How does an antibody grip a surface where greasy side chains sit among charged ones and exposed loop backbone? Covering the hydrocarbon is favorable, but each polar group that loses its water needs a new partner. That is the problem at this site on a BadM/Rrf2 family transcriptional regulator from Bacteroidota.

The target sequence: MLSQKSKYALKALGYLAKFHGNGPVLMSTIAREKKIPLAFLENIFHELKKKGFLLSHRGRFGGYILAQDPDKISVASIIRIVNGPLAMLPCVSLNFYTTCNDCCEATCGLRGIFQETRDALLKVLENKYLSDIIDKDLK

The starting antibody, a pair of heavy-chain and light-chain variable domains: VH: EVQLVESGAEVKKPGSSVKVSCKASGYTFSDFAMHWVRQAPGQGLEWMGGILLILGTTYYAQKFQGRVTITADESTSTAYMELSSLRSEDTAVYYCARGSEMWPLGIGVWGQGTTVTVSS VL: QSALTQPASVSGSLGQSVTISCTGTSSDIRRYNYFSWYQQHPGKAPNLMIYETTRLSGVSNRFSGSKSGNTASLTISGLQAEDEADYYCSSSGYRGRTVFGGGTKLTVL

Backbone model:
Amino acid sequence: MLSQKSKYALKALGYLAKFHGNGPVLMSTIAREKKIPLAFLENIFHELKKKGFLLSHRGRFGGYILAQDPDKISVASIIRIVNGPLAMLPCVSLNFYTTCNDCCEATCGLRGIFQETRDALLKVLENKYLSDIIDKDLK
Amino acid sequence: EVQLVESGAEVKKPGSSVKVSCKASGYTFSDFAMHWVRQAPGQGLEWMGGILLILGTTYYAQKFQGRVTITADESTSTAYMELSSLRSEDTAVYYCARGSEMWPLGIGVWGQGTTVTVSS
Amino acid sequence: QSALTQPASVSGSLGQSVTISCTGTSSDIRRYNYFSWYQQHPGKAPNLMIYETTRLSGVSNRFSGSKSGNTASLTISGLQAEDEADYYCSSSGYRGRTVFGGGTKLTVL
């Protein structure tokens, strides 16, 4: 299930992806055009910049740009940063693994089901890029 | 003051190539996209392509894909556009133009234009 | 074959107002965002006047831009002789692609 933060992140990044190649975009412009609360957007962009997905420019007219072409940035990578783990249980997370308090990993039937579900989600989302979620072309 | 100064007029034969230069000054060259736009005599404006200098990536209009090459030299703050396999209909004024400062879209600063004439 | 349609010419008398339209050919309004307006006098490079509804610094307040769906409009009030020029709309999108309208010749009578 996608969080509100993940939905806002993908909306904002979709805007940057659609206009990639035109130069940096002001955060205030993205907030207005995509109807995202500016404070939410500031938090999201701070996190994405730390992870190397965004570059920023300083100054009064500073802005943000994707650090790579949109066809190189997977949807799954964005969701992992902003939403957290894709796995439904801690014990099947590839990146945020922890043991379940109430189950034995070796005998837990739920682990097998949710591991298969995680793998299906990863298969779809790892093969979708920011370029796939935008209306691309004027011609 | 921001300026884009293009190379001088050229007369070319059909089948040859032309390379137009565009020297930028008065701003940080790599901070903006650089566009190339042409205008045939008595005709409208036609976008050919551009370079996103921050990443060094180039993009071309489909009409010109395979004939146009856009490059830049950051050490001299100069962008280049080369158009090959010239035809008489390529006779036009060729502009370099920098993206606008205030918004992600829009072409703000234009060079003076380079007249390229293709005739036998 | 421009994806942006402008009238070929418009005219107006000194002191009057004129409006130039610019319409995208697709009904999908997501394709046509962030219209810009350029003025071009004979023998000169185009000059960016308006980005969306915002005038650039140094542009007279007689020039105004508006947008509704796939249609942008440039209105010039209080026409002066120096307003006689060609006017182009444009829209930009993915990977910097930019489409220009066919241009409108403004004649001041």
């Amino acid at each position: 299930m996608l969080s509100q933060k993940s939905k806002y992140a993908l909306k904002a990044l979709g805007y940057l992806a659609k206009f990639h190649g035109n130069g940096p975009v002001l955060m205030s412009t993205i907030a207005r055009e995509k109807k995202i609360p500016l404070a939410f957007l500031e938090n999201i962009f701070h996190e994405l910049k730390k992870k190397g997905f965004l570059l920023s420019h300083r100054g009064r007219f500073g802005g943000y740009i994707l650090a790579q072409d949109p066809d190189k940035i997977s949807v799954a990578s964005i969701i992992r940063i902003v939403n957290g783990p894709l796995a439904m249980l801690p014990c099947v997370s590839l990146n945020f693994y922890t043991t379940c308090n109430d189950c034995c990993e070796a005998t837990c039937g739920l682990r097998g089901i949710f591991q298969e579900t995680r793998d299906a989600l990863l298969k779809v989302l790892e093969n979708k890029y920011l370029s796939d979620i935008i209306d691309k072309d004027l011609k | 003051e921001v300026q884009l100064v293009e190379s001088g007029a050229e007369v070319k034969k059909p089948g040859s190539s032309v390379k137009v230069s565009c020297k930028a000054s008065g701003y940080t060259f790599s901070d903006f996209a650089m566009h190339w736009v042409r205008q045939a005599p008595g005709q409208g404006l036609e976008w050919m392509g551009g370079i996103l200098l921050i990443l060094g990536t180039t993009y071309y209009a489909q009409k010109f894909q395979g004939r146009v090459t856009i490059t830049a030299d950051e050490s001299t703050s100069t962008a280049y556009m080369e158009l090959s396999s010239l035809r008489s209909e390529d006779t036009a004024v060729y502009y370099c133009a920098r993206g606008s400062e205030m918004w992600p879209l829009g072409i703000g600063v234009w060079g003076q234009g380079t007249t390229v004439t293709v005739s036998s | 074959q421009s994806a942006l349609t402008q009238p070929a010419s418009v005219s107006g008398s000194l002191g009057q107002s004129v409006t130039i339209s610019c319409t995208g050919t697709s009904s999908d309004i997501r394709r046509y965002n962030y219209f810009s307006w350029y003025q071009q006098h004979p023998g000169k490079a185009p000059n960016l006047m308006i980005y969306e509804t915002t005038r650039l610094s140094g542009v007279s307040n007689r020039f105004s831009g508006s947008k509704s769906g796939n249609t942008a409009s440039l209105t010039i009030s209080g026409l002066q002789a120096e307003d006689e020029a060609d006017y182009y709309c444009s829209s930009s999108g993915y990977r910097g692609r930019t489409v220009f309208g066919g241009g409108t010749k403004l004649t001041v009578l």

Every structure and binding outcome here is computed, not measured. Residues are numbered sequentially along each chain, without an antibody numbering scheme. Each candidate is built from and compared with the reference, the best design so far.

What happens on swapping heavy-chain threonine 58 to alanine?

Result: Predicted affinity is higher, and this candidate becomes the reference. Neither residue, in the binding loop CDR-H2, keeps a steady hold on the target. Next door, heavy-chain Tyr59 gains packing against target His20, while other contacts come and go, so the benefit may be indirect.

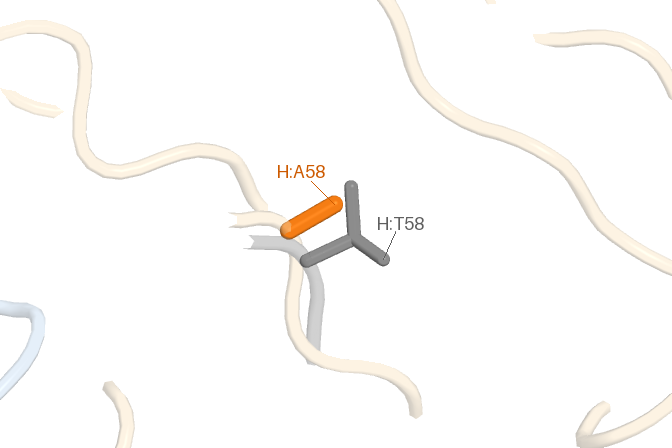
Heavy-chain threonine 58 to alanine, with the old side chain gray and the new orange; target residues, blue in close-ups, are too distant to appear here. Throughout, dashed lines are the polar contacts of just the one model drawn; the text follows the consensus of the predictions, so the two can differ.

In CDR-H3, how does heavy-chain glutamate 101 to asparagine fare?

Result: Predicted affinity is far lower. Glutamate rests against target Phe61, whereas the shorter, neutral asparagine only grazes that area. Heavy-chain Phe32 also loses Phe61, suggesting that the patch loosens.

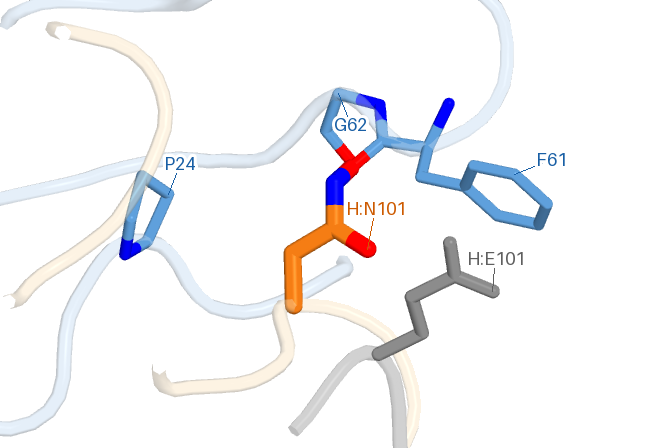
Heavy-chain glutamate 101 to asparagine, near target Pro24, Phe61 and Gly62.

What about light-chain tyrosine 94 to arginine, in CDR-L3?

Result: The candidate has much lower predicted affinity. Tyrosine lies against target Ala17, Lys18, Pro70 and Ile134, and its backbone hydrogen-bonds to that of Lys18. A flexible cation may suit this largely nonpolar spot poorly, though no reliable pose emerges to show it.

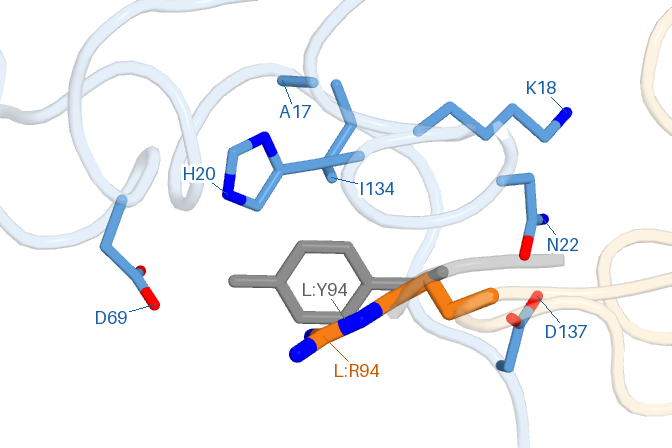
Light-chain tyrosine 94 to arginine, near target Ala17, Lys18 and Ile134.

What comes of pairing heavy-chain tryptophan 103 to glutamate with light-chain arginine 30 to glycine?

Result: Together they lower predicted affinity sharply. The CDR-H3 tryptophan covers target Phe19, Asn22, Gly23 and Val25, and the CDR-L1 arginine forms a salt bridge with target Asp135. Without them the antibody cannot be placed confidently, and neither swap can be blamed alone.

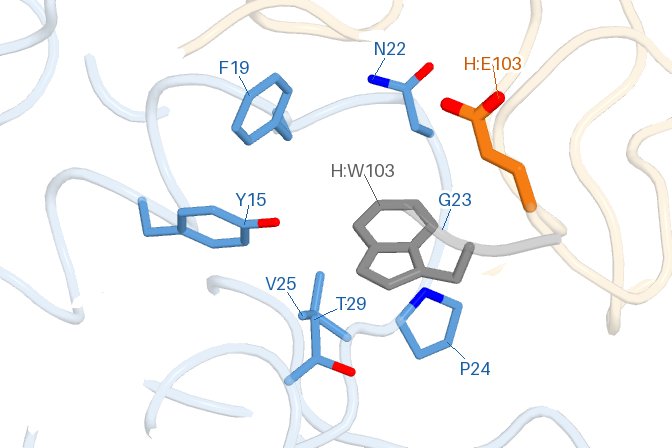
Heavy-chain tryptophan 103 to glutamate, near target Phe19, Asn22 and Val25.

And heavy-chain tyrosine 59 to alanine, in CDR-H2?

Result: Predicted affinity is much lower. Tyrosine both touches and hydrogen-bonds to target His20 and Asp69. Alanine's methyl group presumably cannot fill either role, and the candidate's pose is uncertain.

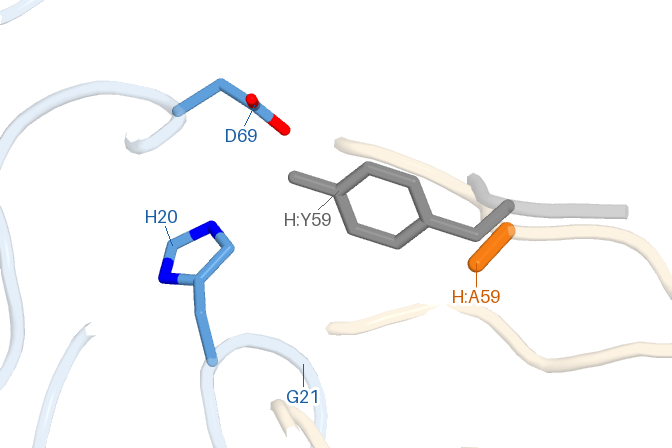
Heavy-chain tyrosine 59 to alanine, near target His20, Gly21 and Asp69.

What does heavy-chain glutamate 101 to tyrosine do?

Result: It lowers predicted affinity. The ring settles against target Leu26 in place of glutamate's contact with Phe61. Both replacements tried here give up that steady contact and the negative charge, so either feature could matter.

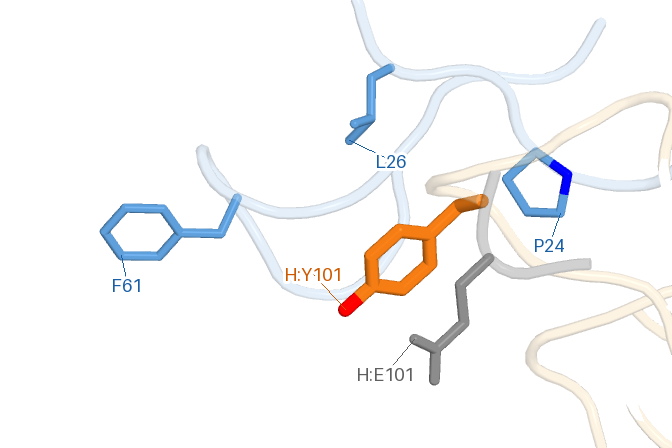
Heavy-chain glutamate 101 to tyrosine, near target Pro24, Leu26 and Phe61.

How about heavy-chain proline 104 to valine, further along CDR-H3?

Result: Predicted affinity comes out higher, and the swap joins Ala58 in the heavy chain of the reference. Proline only brushes target Tyr15 and Asn22, while valine meets target Val25, taking that contact over from heavy-chain Trp103. The hydrophobic pairing may help, as may releasing proline's constraint on the backbone.

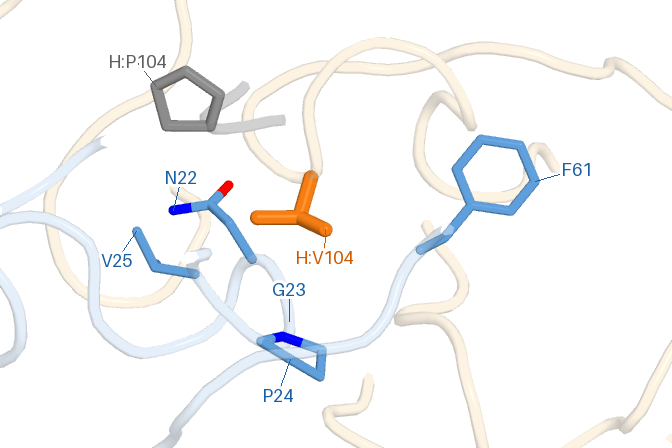
Heavy-chain proline 104 to valine, near target Asn22, Pro24 and Val25.

What is the effect of light-chain arginine 30 to lysine?

Result: Predicted affinity is about the same, so arginine stays. Lysine keeps the backbone hydrogen bond to target Lys18 but trades the Asp135 salt bridge for packing against target Leu138. That particular bridge appears dispensable.

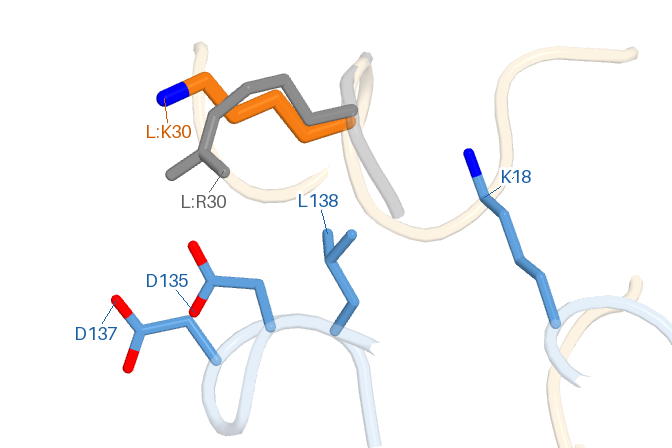
Light-chain arginine 30 to lysine, near target Lys18, Asp135 and Leu138.

In CDR-H2, what follows from heavy-chain isoleucine 54 to leucine?

Result: Little changes in predicted affinity, and the reference stands. Both isomers lie against target Pro24, His57 and Ile65, so this patch seems to accept either branching pattern.

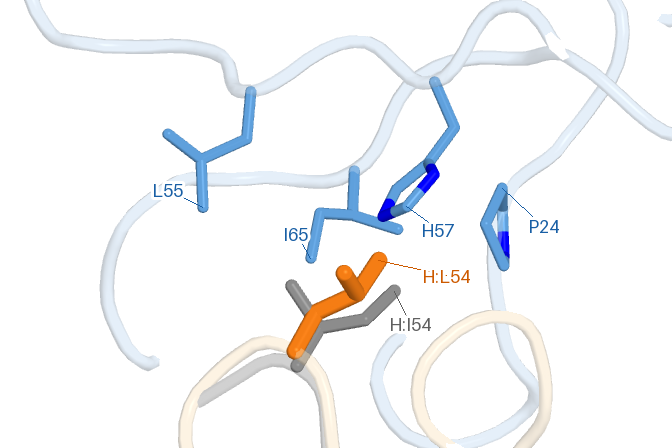
Heavy-chain isoleucine 54 to leucine, near target Pro24, His57 and Ile65.

How does heavy-chain leucine 105 to glutamine, in CDR-H3, compare?

Result: Predicted affinity holds roughly level, and the swap is not kept. Leucine has no steady partner in the reference, while glutamine reaches target Phe19. However, light-chain Asn33 loses Phe19 and heavy-chain Val104 loses target Val25, perhaps cancelling the gain.

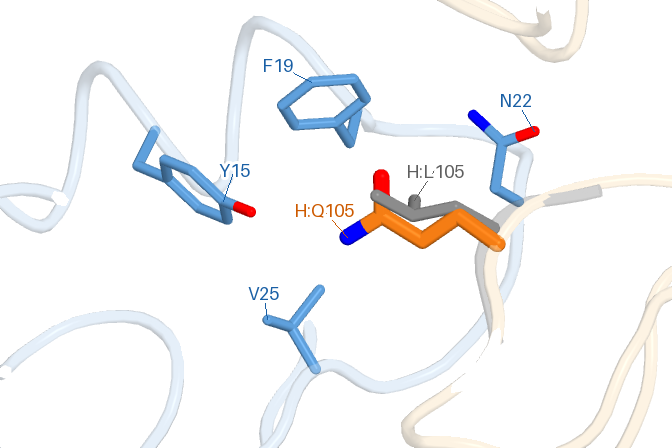
Heavy-chain leucine 105 to glutamine, near target Phe19, Asn22 and Val25.

What happens with heavy-chain tyrosine 59 to asparagine?

Result: Predicted affinity is far lower. Asparagine keeps none of tyrosine's contacts with target His20 and Asp69, and the antibody shifts position. Taken with the alanine candidate, this suggests that the site needs the ring's reach and surface, which a short polar group cannot supply.

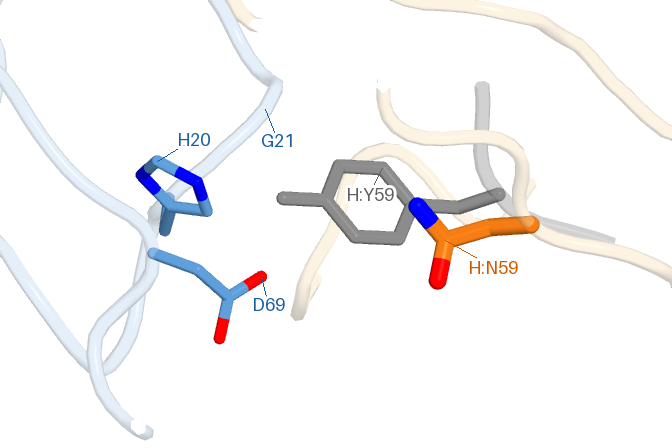
Heavy-chain tyrosine 59 to asparagine, near target His20, Gly21 and Asp69.

And light-chain arginine 95 to serine, in CDR-L3?

Result: The swap greatly lowers predicted affinity. Arginine forms salt bridges with target Asp69 and Asp71, while its backbone hydrogen-bonds to that of target His20. Serine yields no dependable pose, plausibly because the acidic pair loses its countercharge.

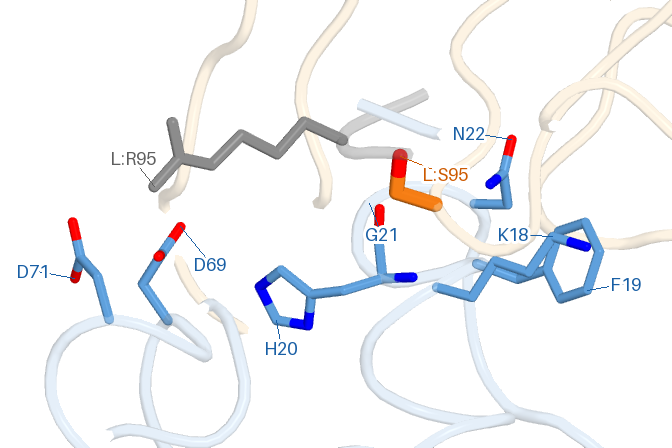
Light-chain arginine 95 to serine, near target His20, Asp69 and Asp71.

What about heavy-chain leucine 105 to isoleucine together with light-chain arginine 31 to glycine?

Result: Predicted affinity is higher, and both swaps enter the reference. Isoleucine nestles against target Phe19 and Asn22, where the outgoing leucine has no steady contact. In CDR-L1, glycine gives up arginine's packing against target Asp137 and Leu138 and its hydrogen bond to the Asp137 backbone. Light-chain Arg30 also loses its bonds to target Lys18 and Asp135, and heavy-chain Val104 leaves target Val25. The new packing may outweigh these losses, or glycine may relax its loop, but neither swap is tested alone.

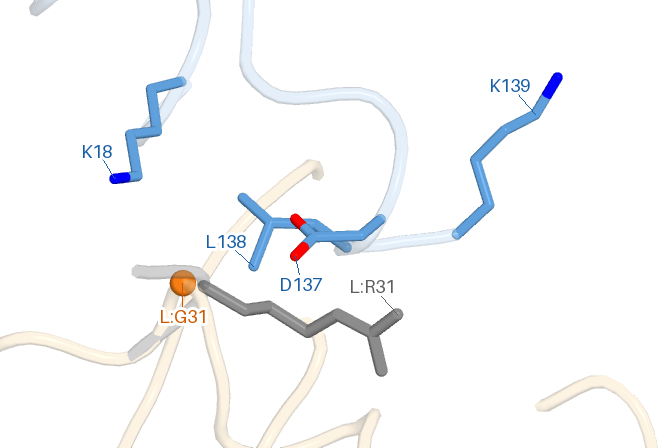
Light-chain arginine 31 to glycine, near target Lys18, Asp137 and Leu138.

How do heavy-chain phenylalanine 32 to tyrosine and heavy-chain valine 104 to proline fare together?

Result: The pair has much lower predicted affinity. Neither ring at position 32, in CDR-H1, touches the target steadily, and by now neither does the valine. Proline meets target Pro24, while heavy-chain Trp103 loses target Leu26. The earlier comparison at 104 suggests that proline contributes, but the contacts do not explain so large a drop.

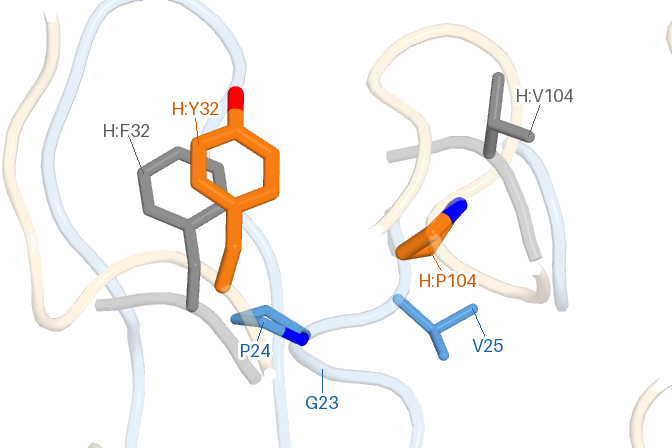
Heavy-chain valine 104 to proline and phenylalanine 32 to tyrosine, with target Gly23, Pro24 and Val25.

In CDR-L1, what does light-chain tyrosine 34 to histidine do?

Result: Predicted affinity is lower. Tyrosine sits against target Tyr15, Phe19 and Glu33, hydrogen-bonding to Tyr15 and Glu33. Histidine retains much of this but loses the bond to Glu33 and the packing against Tyr15, probably because it is shorter.

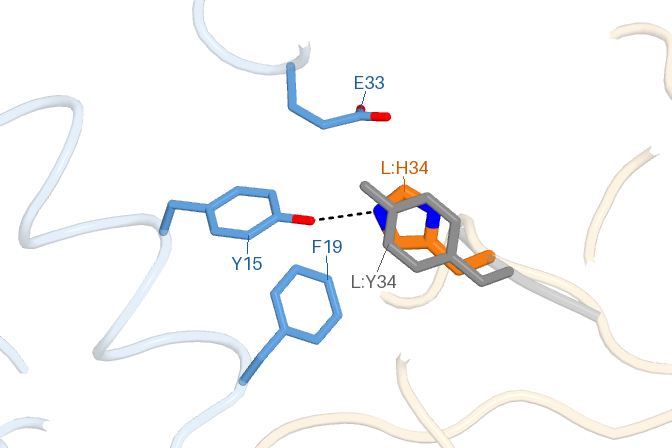
Light-chain tyrosine 34 to histidine, near target Tyr15, Phe19 and Glu33.

What comes of heavy-chain leucine 52 to isoleucine, in CDR-H2?

Result: Predicted affinity ends up far lower. Leucine fits against target His20, Gly21 and Ile65, but isoleucine keeps only Gly21, and the pose moves. Branching closer to the backbone seems to spoil the fit here, although position 54 tolerates both shapes.

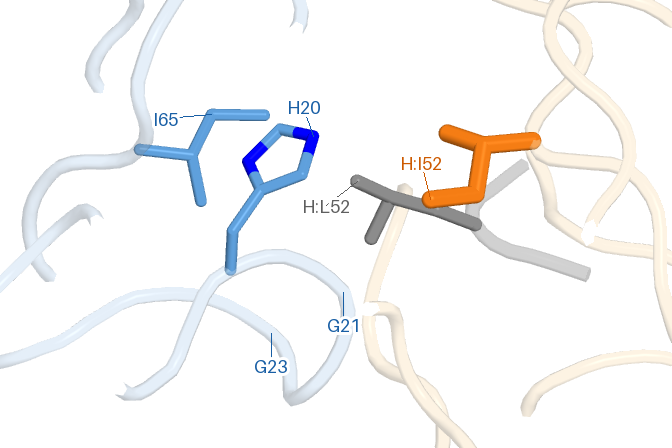
Heavy-chain leucine 52 to isoleucine, near target His20, Gly21 and Ile65.

How about heavy-chain leucine 55 to phenylalanine, in the same loop?

Result: This candidate's predicted affinity is much lower. Leucine leans on target Ala67 and Gln68. The larger, rigid ring may not fit there, but without a trustworthy pose, crowding remains an inference.

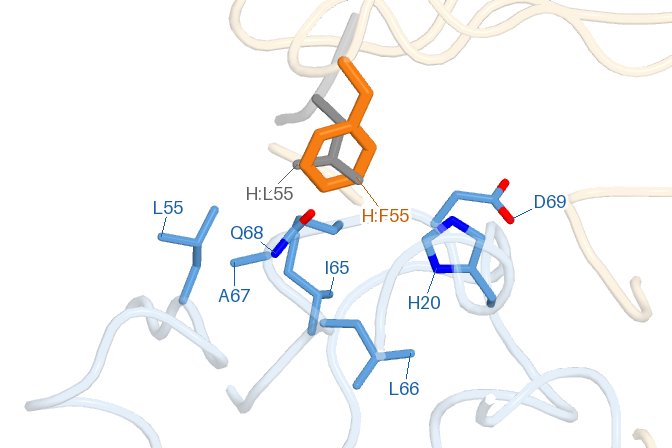
Heavy-chain leucine 55 to phenylalanine, near target Ile65, Ala67 and Gln68.

The best design overall carries heavy-chain threonine 58 to alanine, proline 104 to valine and leucine 105 to isoleucine, plus light-chain arginine 31 to glycine. Its predicted affinity is far higher than the starting antibody's, and its interface is modelled with moderate confidence.

Its sequence: VH: EVQLVESGAEVKKPGSSVKVSCKASGYTFSDFAMHWVRQAPGQGLEWMGGILLILGTAYYAQKFQGRVTITADESTSTAYMELSSLRSEDTAVYYCARGSEMWVIGIGVWGQGTTVTVSS VL: QSALTQPASVSGSLGQSVTISCTGTSSDIRGYNYFSWYQQHPGKAPNLMIYETTRLSGVSNRFSGSKSGNTASLTISGLQAEDEADYYCSSSGYRGRTVFGGGTKLTVL

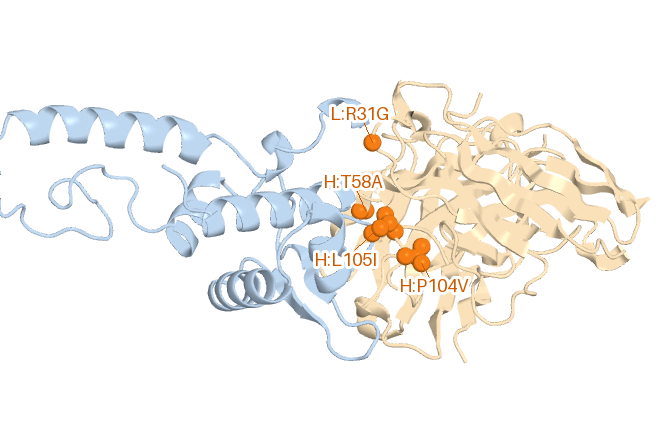
The whole final complex, with the target pale blue, the antibody pale orange and the side chains that differ from the start as orange spheres.

For this target, the predictions favor a close fit around its His20 and Asp69: an aromatic hydrogen-bonding partner in heavy-chain Tyr59, a long cation in light-chain Arg95, and the particular shape of leucine at heavy-chain 52 and 55. They also favor light-chain tyrosines at 94, against target Pro70 and Ile134, and at 34, reaching target Tyr15 and Glu33. The preferred heavy chain has alanine at 58, glutamate at 101 and valine at 104. Support for heavy-chain Trp103 and Ile105 and light-chain Gly31 comes only from paired swaps.

There is room for leucine at heavy-chain 54 or lysine at light-chain 30. What the predictions discourage is shortening the contacting tyrosines, putting arginine at light-chain 94, removing the positive charge beside target Asp69 and Asp71, or assuming that one hydrophobic side chain can always stand in for another.